# A minibinder on the sheet surface of chorismate mutase

The binder covered a stretch of β-strands on chorismate mutase from Tissierellia: a largely hydrophobic face, a strand available for backbone pairing, and an arginine-rich patch to one side. The structures and effects described here were all computed, and none rests on a binding measurement.

Target sequence: MIAIRGAITIENDTKEEVFKASKELIQEIVKRNSIDEKNIISIITTCTKDIRSAYPGPGIRDANIDVPILSMQEMDVEGALNLCIRFILHVDKDIVPKHVYLKKAVGLRPDYKEDN

Starting binder, 82 residues: SSSDDYFFTGTIAFDDFDEVTLVEATVVADDAEDFDEDKDEVLSLFRAMFEAEGYTVSYTVSENPDGEYVATITVERVDSNS

Structure prediction before any mutation:
Amino acid sequence: MIAIRGAITIENDTKEEVFKASKELIQEIVKRNSIDEKNIISIITTCTKDIRSAYPGPGIRDANIDVPILSMQEMDVEGALNLCIRFILHVDKDIVPKHVYLKKAVGLRPDYKEDN
Amino acid sequence: SSSDDYFFTGTIAFDDFDEVTLVEATVVADDAEDFDEDKDEVLSLFRAMFEAEGYTVSYTVSENPDGEYVATITVERVDSNS
């Protein structure tokens, strides 16, 4: 059992942007790790305090992933990346995780690939 | 049983490398059976997510002024001094 992480940012706090970004992030995580829904036990989603328009969950479901989704708030830390959505996937597959950072979230792990 | 069930309140903290440092979650229910089921489900998920990664999962149980059962579930990274 492994944990796979991901993060993405949005430009404006709207339901459309939250859902679209959440779908894009989960699809990239699934693709890069070569997993499917049945490998996913659960997903923790977090949003920074400045995202209030929607939960990420509906965007994940729009990607045809129907697993337990837990929504939490990221701790409000001065200087932290704004308008950021993060996922932590618990996956029942014996692989080396490939974490995914999209849009401005690439700055969270500059040691990962820049080309997304 | 809904997959969009956001039935608990909590916060999560990350370090500069997108690693979890703390999770604090609260489970509340007014019925003891529902409370035990919800608490055990969240504990099982957090243990599956975090204990294999070297985190410690713990909880406390109390009752709030409205007579509801409350569990405060904490996930902490075992860092420094190890």

Binder strands 1 and 2 ran along target residues 69–75, helix 1 lay against target S42, I44, L70 and H90, and an acidic loop met target R5, R86 and R109. A script chose the substitutions, all in the binder. Each mutant was built on and compared with the current lead, initially the starting design, and its substitutions were kept only where stated.

## The strands, helix and acidic loop

The mutant D4->T, F8->I, A25->K was strongly disfavored by the calculation, and it could not be placed on the target with confidence. Binder F8, in strand 1, had rested on target L70 and M72, A25 in strand 3 had grazed target M72, and loop residue D4 had no steady partner. A branched isoleucine or a charged lysine may have fitted that greasy patch poorly, but neither was tested alone.

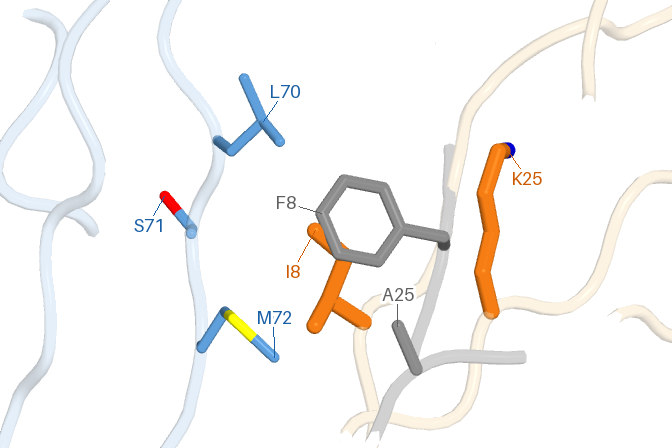
F8->I and A25->K overlaid on the earlier pose near target L70, S71 and M72, with old side chains in gray, new ones in orange and target residues in blue. In every panel, a dashed line is a polar contact in that particular model; the text goes by what most predictions agree on, which may be fewer bonds.

With D5->V, M49->Q and F50->D, predicted binding was greatly reduced and no reliable pose emerged. In helix 1, binder M49 had covered target S42, I44 and H90, and F50 had lain on target I44, whereas D5 in strand 1 only brushed target I69. Putting an amide and a charge against a hydrophobic surface was the likeliest cause.

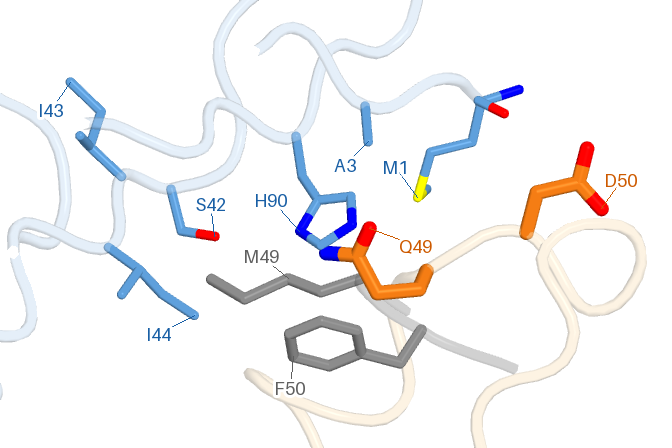
M49->Q and F50->D overlaid on the earlier pose, with target S42, I44 and H90.

Combining V20->Q, F46->Q and E53->Q made the modelled interface deteriorate severely, leaving the binder's position uncertain. Binder F46 in helix 1 had packed against target L70, loop residue V20 had lightly touched target I88, and E53 had made no lasting contact. Replacing two nonpolar side chains with glutamine plausibly weakened the packing or the binder's own fold.

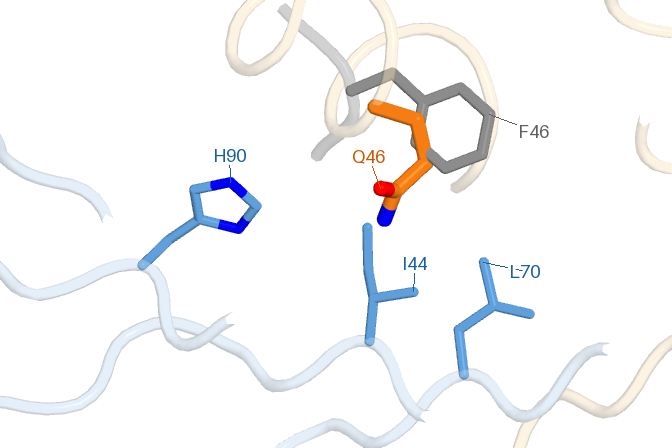
F46->Q beside target I44, L70 and H90.

For S3->N, Y6->K and E19->R, predicted binding was essentially unchanged. Binder position 3 lost its hydrogen bond to target D66. In strand 1, K6 gave up the tyrosine's contacts with target Y55, G57 and S71 but paired its backbone with target I69. Binder E19 had formed a salt bridge with target R5, whereas R19 put a like charge near target R5 and R109; binder D4 also approached the acidic target D66. The old contacts were apparently dispensable, or the new backbone pairing offset their loss.

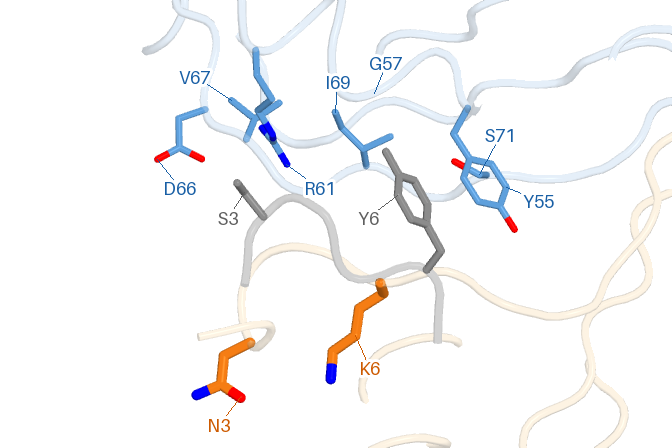
Y6->K and S3->N with target Y55, G57, D66, I69 and S71.

The set G10->W, T11->V, D18->W was predicted to weaken binding drastically and gave no trustworthy complex. In strand 2, binder G10 had shared a backbone hydrogen bond with target Q73, and T11 had skimmed target M72 and Q73. Binder D18, in the acidic loop, had formed a salt bridge with target R86 and a hydrogen bond with target Y101. Tryptophan could have crowded the strand pairing, and at position 18 it removed the charge that matched the arginine.

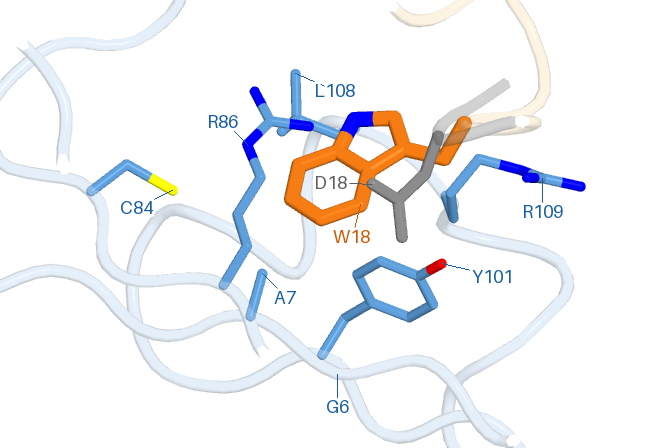
D18->W among target R86, Y101, L108 and R109.

The single substitution F8->L was predicted to bind much more tightly, and this mutant became the current lead. Binder L8 kept the packing on target L70 and M72 and added a backbone hydrogen bond with target S71. Binder T11 now packed on target M75, and A25 on target M72. The smaller side chain probably let strand 1 settle closer to its partner while remaining hydrophobic.

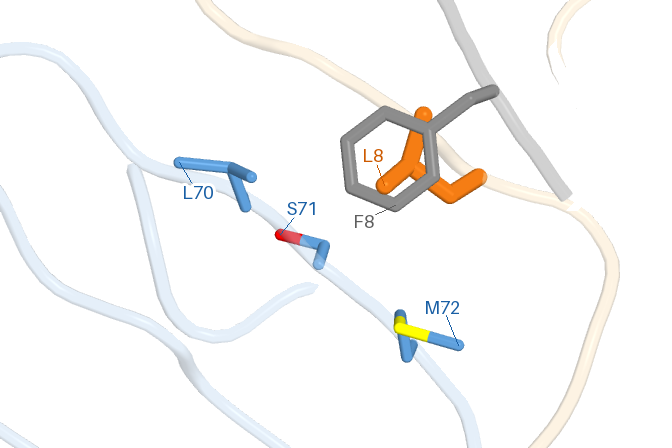
F8->L against target L70, S71 and M72.

## The hydrophobic face and its polar border

On this lead, M49->T reduced predicted binding. Binder M49 had reached from helix 1 across target I44, I88 and H90, and threonine made only glancing contact with them. The shorter, more polar side chain seemed unable to fill the same space.

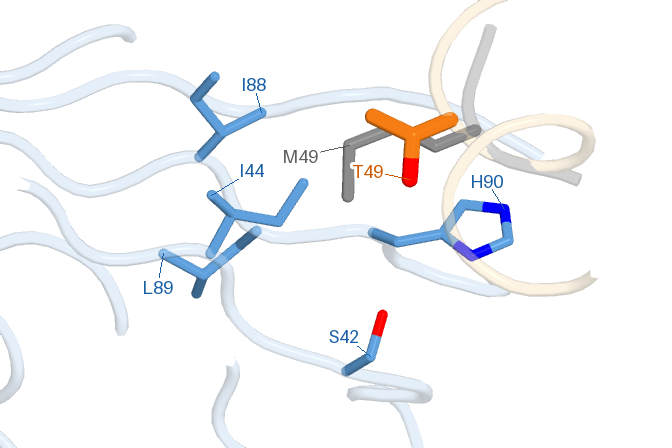
M49->T facing target I44, I88 and H90.

When L45->V, M49->S and F50->Y were made together in helix 1, the modelled interface deteriorated sharply. Binder V45 kept target S42 but traded target L70 for H90, S49 retained only target H90, and Y50 hardly met target I44, on which the phenylalanine had packed. Binder A48 picked up target M1, while D4 lost its backbone bond to target I69 and T11 lost target M75. The helix appeared to have shifted off the hydrophobic center.

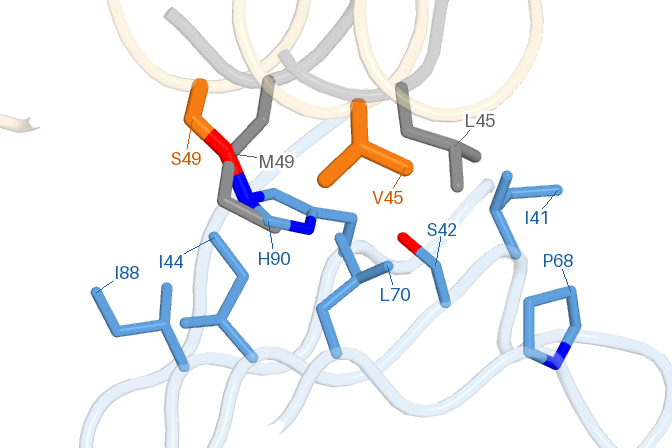
L45->V and M49->S near target S42, I44, L70, I88 and H90.

The mutant F7->Y, F17->L, A25->V was predicted to bind more weakly. Binder Y7 in strand 1 still packed on target Y55 and S71, and V25 on target M72. In the loop, F17 had made a backbone hydrogen bond to target R109, whereas L17 only grazed target R5, L108 and R109. Target M72 also exchanged binder V23 for F46. A looser loop may have contributed, though no substitution was isolated.

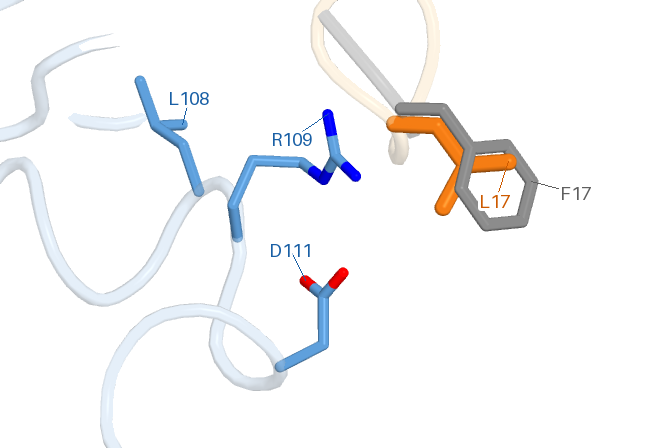
F17->L beside target L108, R109 and D111.

F14->W, A25->R and L45->F were together heavily disfavored by the calculation, with no dependable binding geometry. Binder F14 in strand 2 had sat against target T46, E74 and R86, A25 against target M72, and L45 against target S42 and L70. Each replacement was bulkier, so crowding was a reasonable suspect.

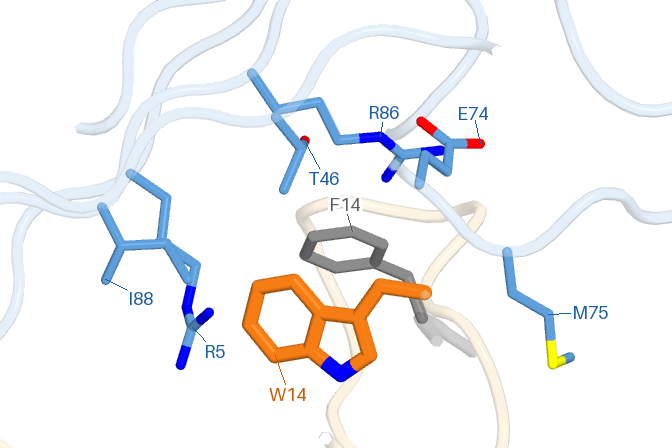
F14->W overlaid on the earlier pose, with target T46, E74 and R86.

With F7->Y, F14->Y and M49->T, the modelled interface improved, and all three substitutions passed into the current lead. Binder Y14 still packed on target E74 and R86 and now hydrogen-bonded to target T46, a natural role for a hydroxyl at this polar border. Binder Y7 kept its predecessor's contacts, T49 packed only on target I44, and L45 gained that same residue. Since M49->T had been unfavorable alone and F7->Y had appeared in a weaker mutant, Y14 was the likeliest source of the gain, although it was not tested alone.

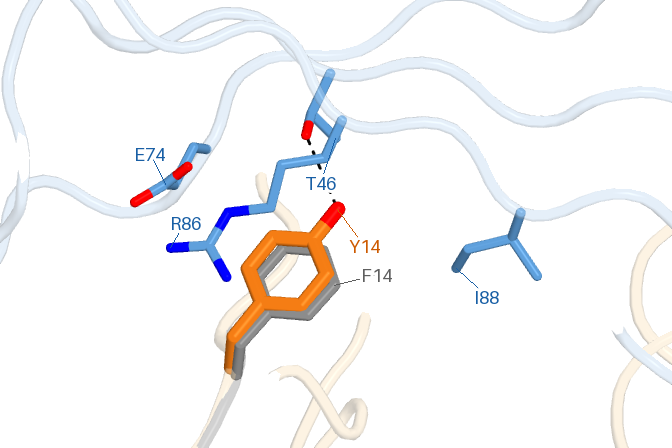
F14->Y among target T46, E74, R86 and I88.

## The N-terminal loop and the packed center

The combination S3->G, I12->M, L45->I was predicted to strengthen binding and became the current lead. Binder position 3 swapped a hydrogen bond to target D66 for a backbone bond to target R61, perhaps helped by glycine's flexibility. In strand 2, M12 preserved the packing on target T46 and M72 and the backbone pairing with target Q73 and M75. Binder I45 kept target S42, I44 and L70, while L8 and A25 lost target M72. These contacts did not clearly explain the gain.

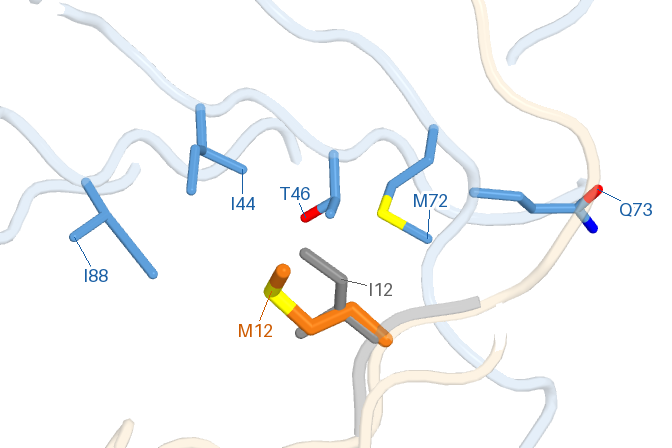
I12->M with target I44, T46, M72, Q73 and I88.

D4->R left predicted binding about the same. This binder loop position lost its backbone hydrogen bond to target R61 but stayed paired with target I69. Tolerance of a charge reversal suggested that its side chain mattered little.

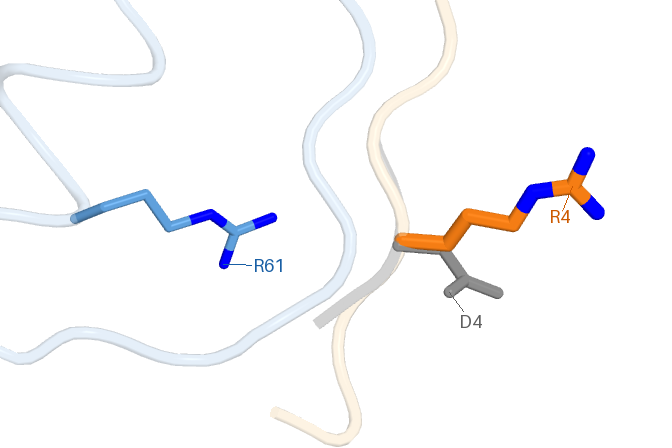
D4->R near target R61.

The mutant Y14->M, I45->V, F46->N was predicted to bind far more weakly, and its pose was unresolved. Methionine lacked the ring and hydroxyl that binder Y14 had offered target T46, E74 and R86. Binder I45 and F46 had both covered target I44 and L70, so smaller or polar replacements probably thinned that packing too.

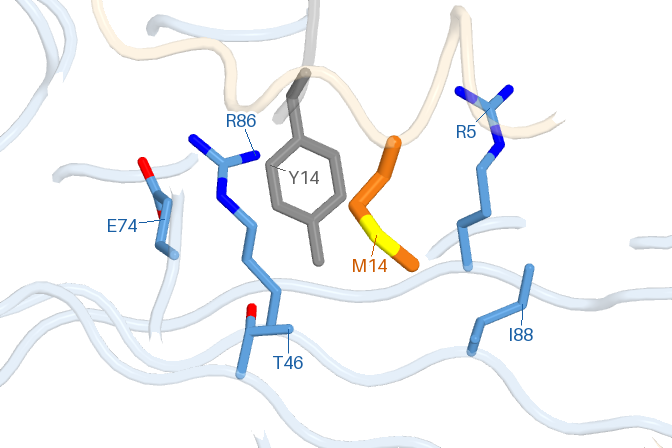
Y14->M with target T46, E74 and R86.

## Around target R5 and the binder's periphery

V20->L alone caused a large reduction in predicted binding. Binder V20 had only brushed target I88, and leucine found no steady partner. Binder Y14 lost its hydrogen bond to target T46 and D18 its backbone bond to target R5. New contacts, from binder L8 to target M72, M12 to target I44 and F17 to target R109, did not compensate. Valine may have held the loop in a shape that positioned its neighbors.

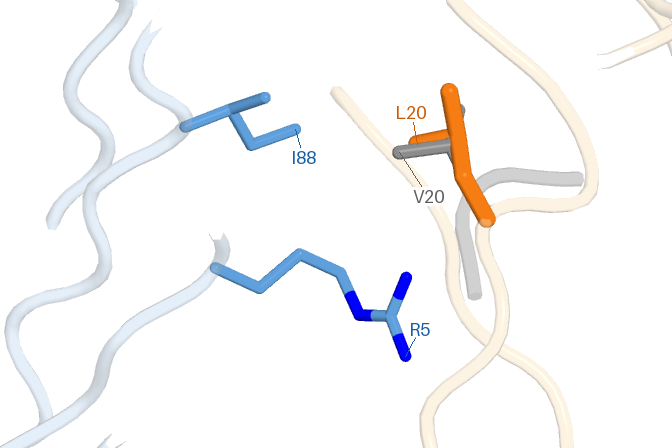
V20->L near target R5 and I88.

With G10->L, D18->Y and I45->N, the modelled interface deteriorated badly and no convincing pose remained. Binder G10 had lain close to target M72 and Q73, D18 had engaged target R5, R86 and Y101, and I45 had covered target S42, I44 and L70. Added bulk, a lost salt bridge and a polar group on the hydrophobic face were all possible causes.

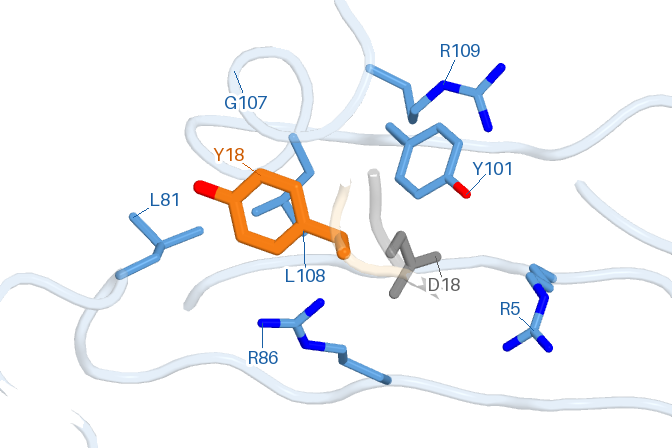
D18->Y overlaid on the earlier pose, with target R5, R86 and Y101.

F50->L was strongly disfavored by the calculation. Binder F50 had packed on target I44 and I88, whereas leucine left both and merely grazed target R5. Binder M12 gained target I44 and A48 gained target H90, without repairing the loss. Together with the earlier tyrosine and aspartate mutants, this suggested a site suited to a large, wholly nonpolar ring.

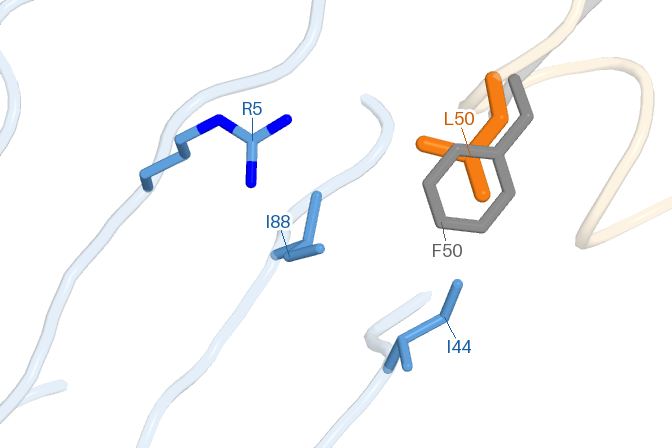
F50->L with target R5, I44 and I88.

After D36->E, predicted binding was effectively unchanged. Neither acid made steady target contact from this part of helix 1, and a new backbone hydrogen bond from binder F17 to target R109 brought no evident benefit.

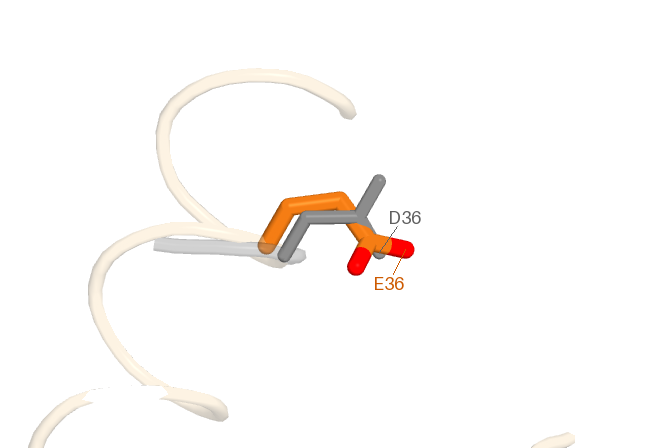
D36->E, with no target residue close enough to be drawn.

## What this target wants from a binder

The best design carried S3->G, F7->Y, F8->L, I12->M, F14->Y, L45->I and M49->T. Its interface was modelled with confidence, and it was predicted to bind much more tightly than the starting design.

Best design: SSGDDYYLTGTMAYDDFDEVTLVEATVVADDAEDFDEDKDEVLSIFRATFEAEGYTVSYTVSENPDGEYVATITVERVDSNS

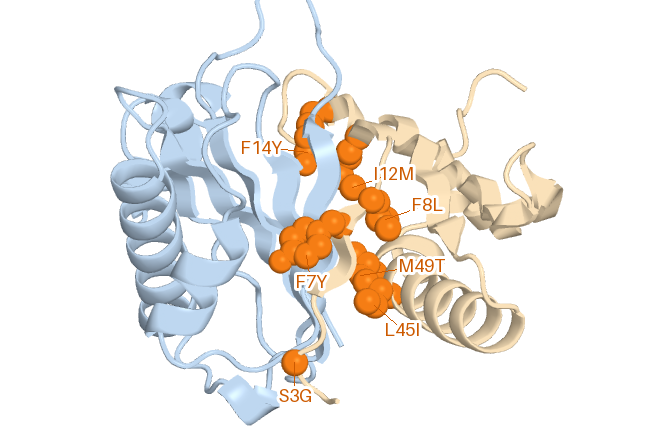
The whole final complex, with the target in pale blue, the binder in pale orange and side chains that differ from the start as orange spheres.

The predictions favored backbone pairing from binder positions 4, 6, 8 and 12 to target I69, S71, Q73 and M75. Leucine at binder position 8, over target L70, gave the clearest single gain. Target I44, L70, M72 and I88 favored a nonpolar cover, supplied by binder M12, V23, I45, F46 and especially F50. At the polar border, the favored design had binder Y14 hydrogen-bonded to target T46 and D18 paired with target R86 and Y101, though neither was tested alone. Binder positions 4 and 36 tolerated the changes tried.

The calculations argued against leucine at binder positions 20 and 50, and against threonine at 49 as a lone change. More tentatively, because the evidence came from combined substitutions, they disfavored bulk at binder position 10, tryptophan or methionine at 14, aromatic replacements for D18, long basic residues at 25, and polar side chains at 45, 46 and 50.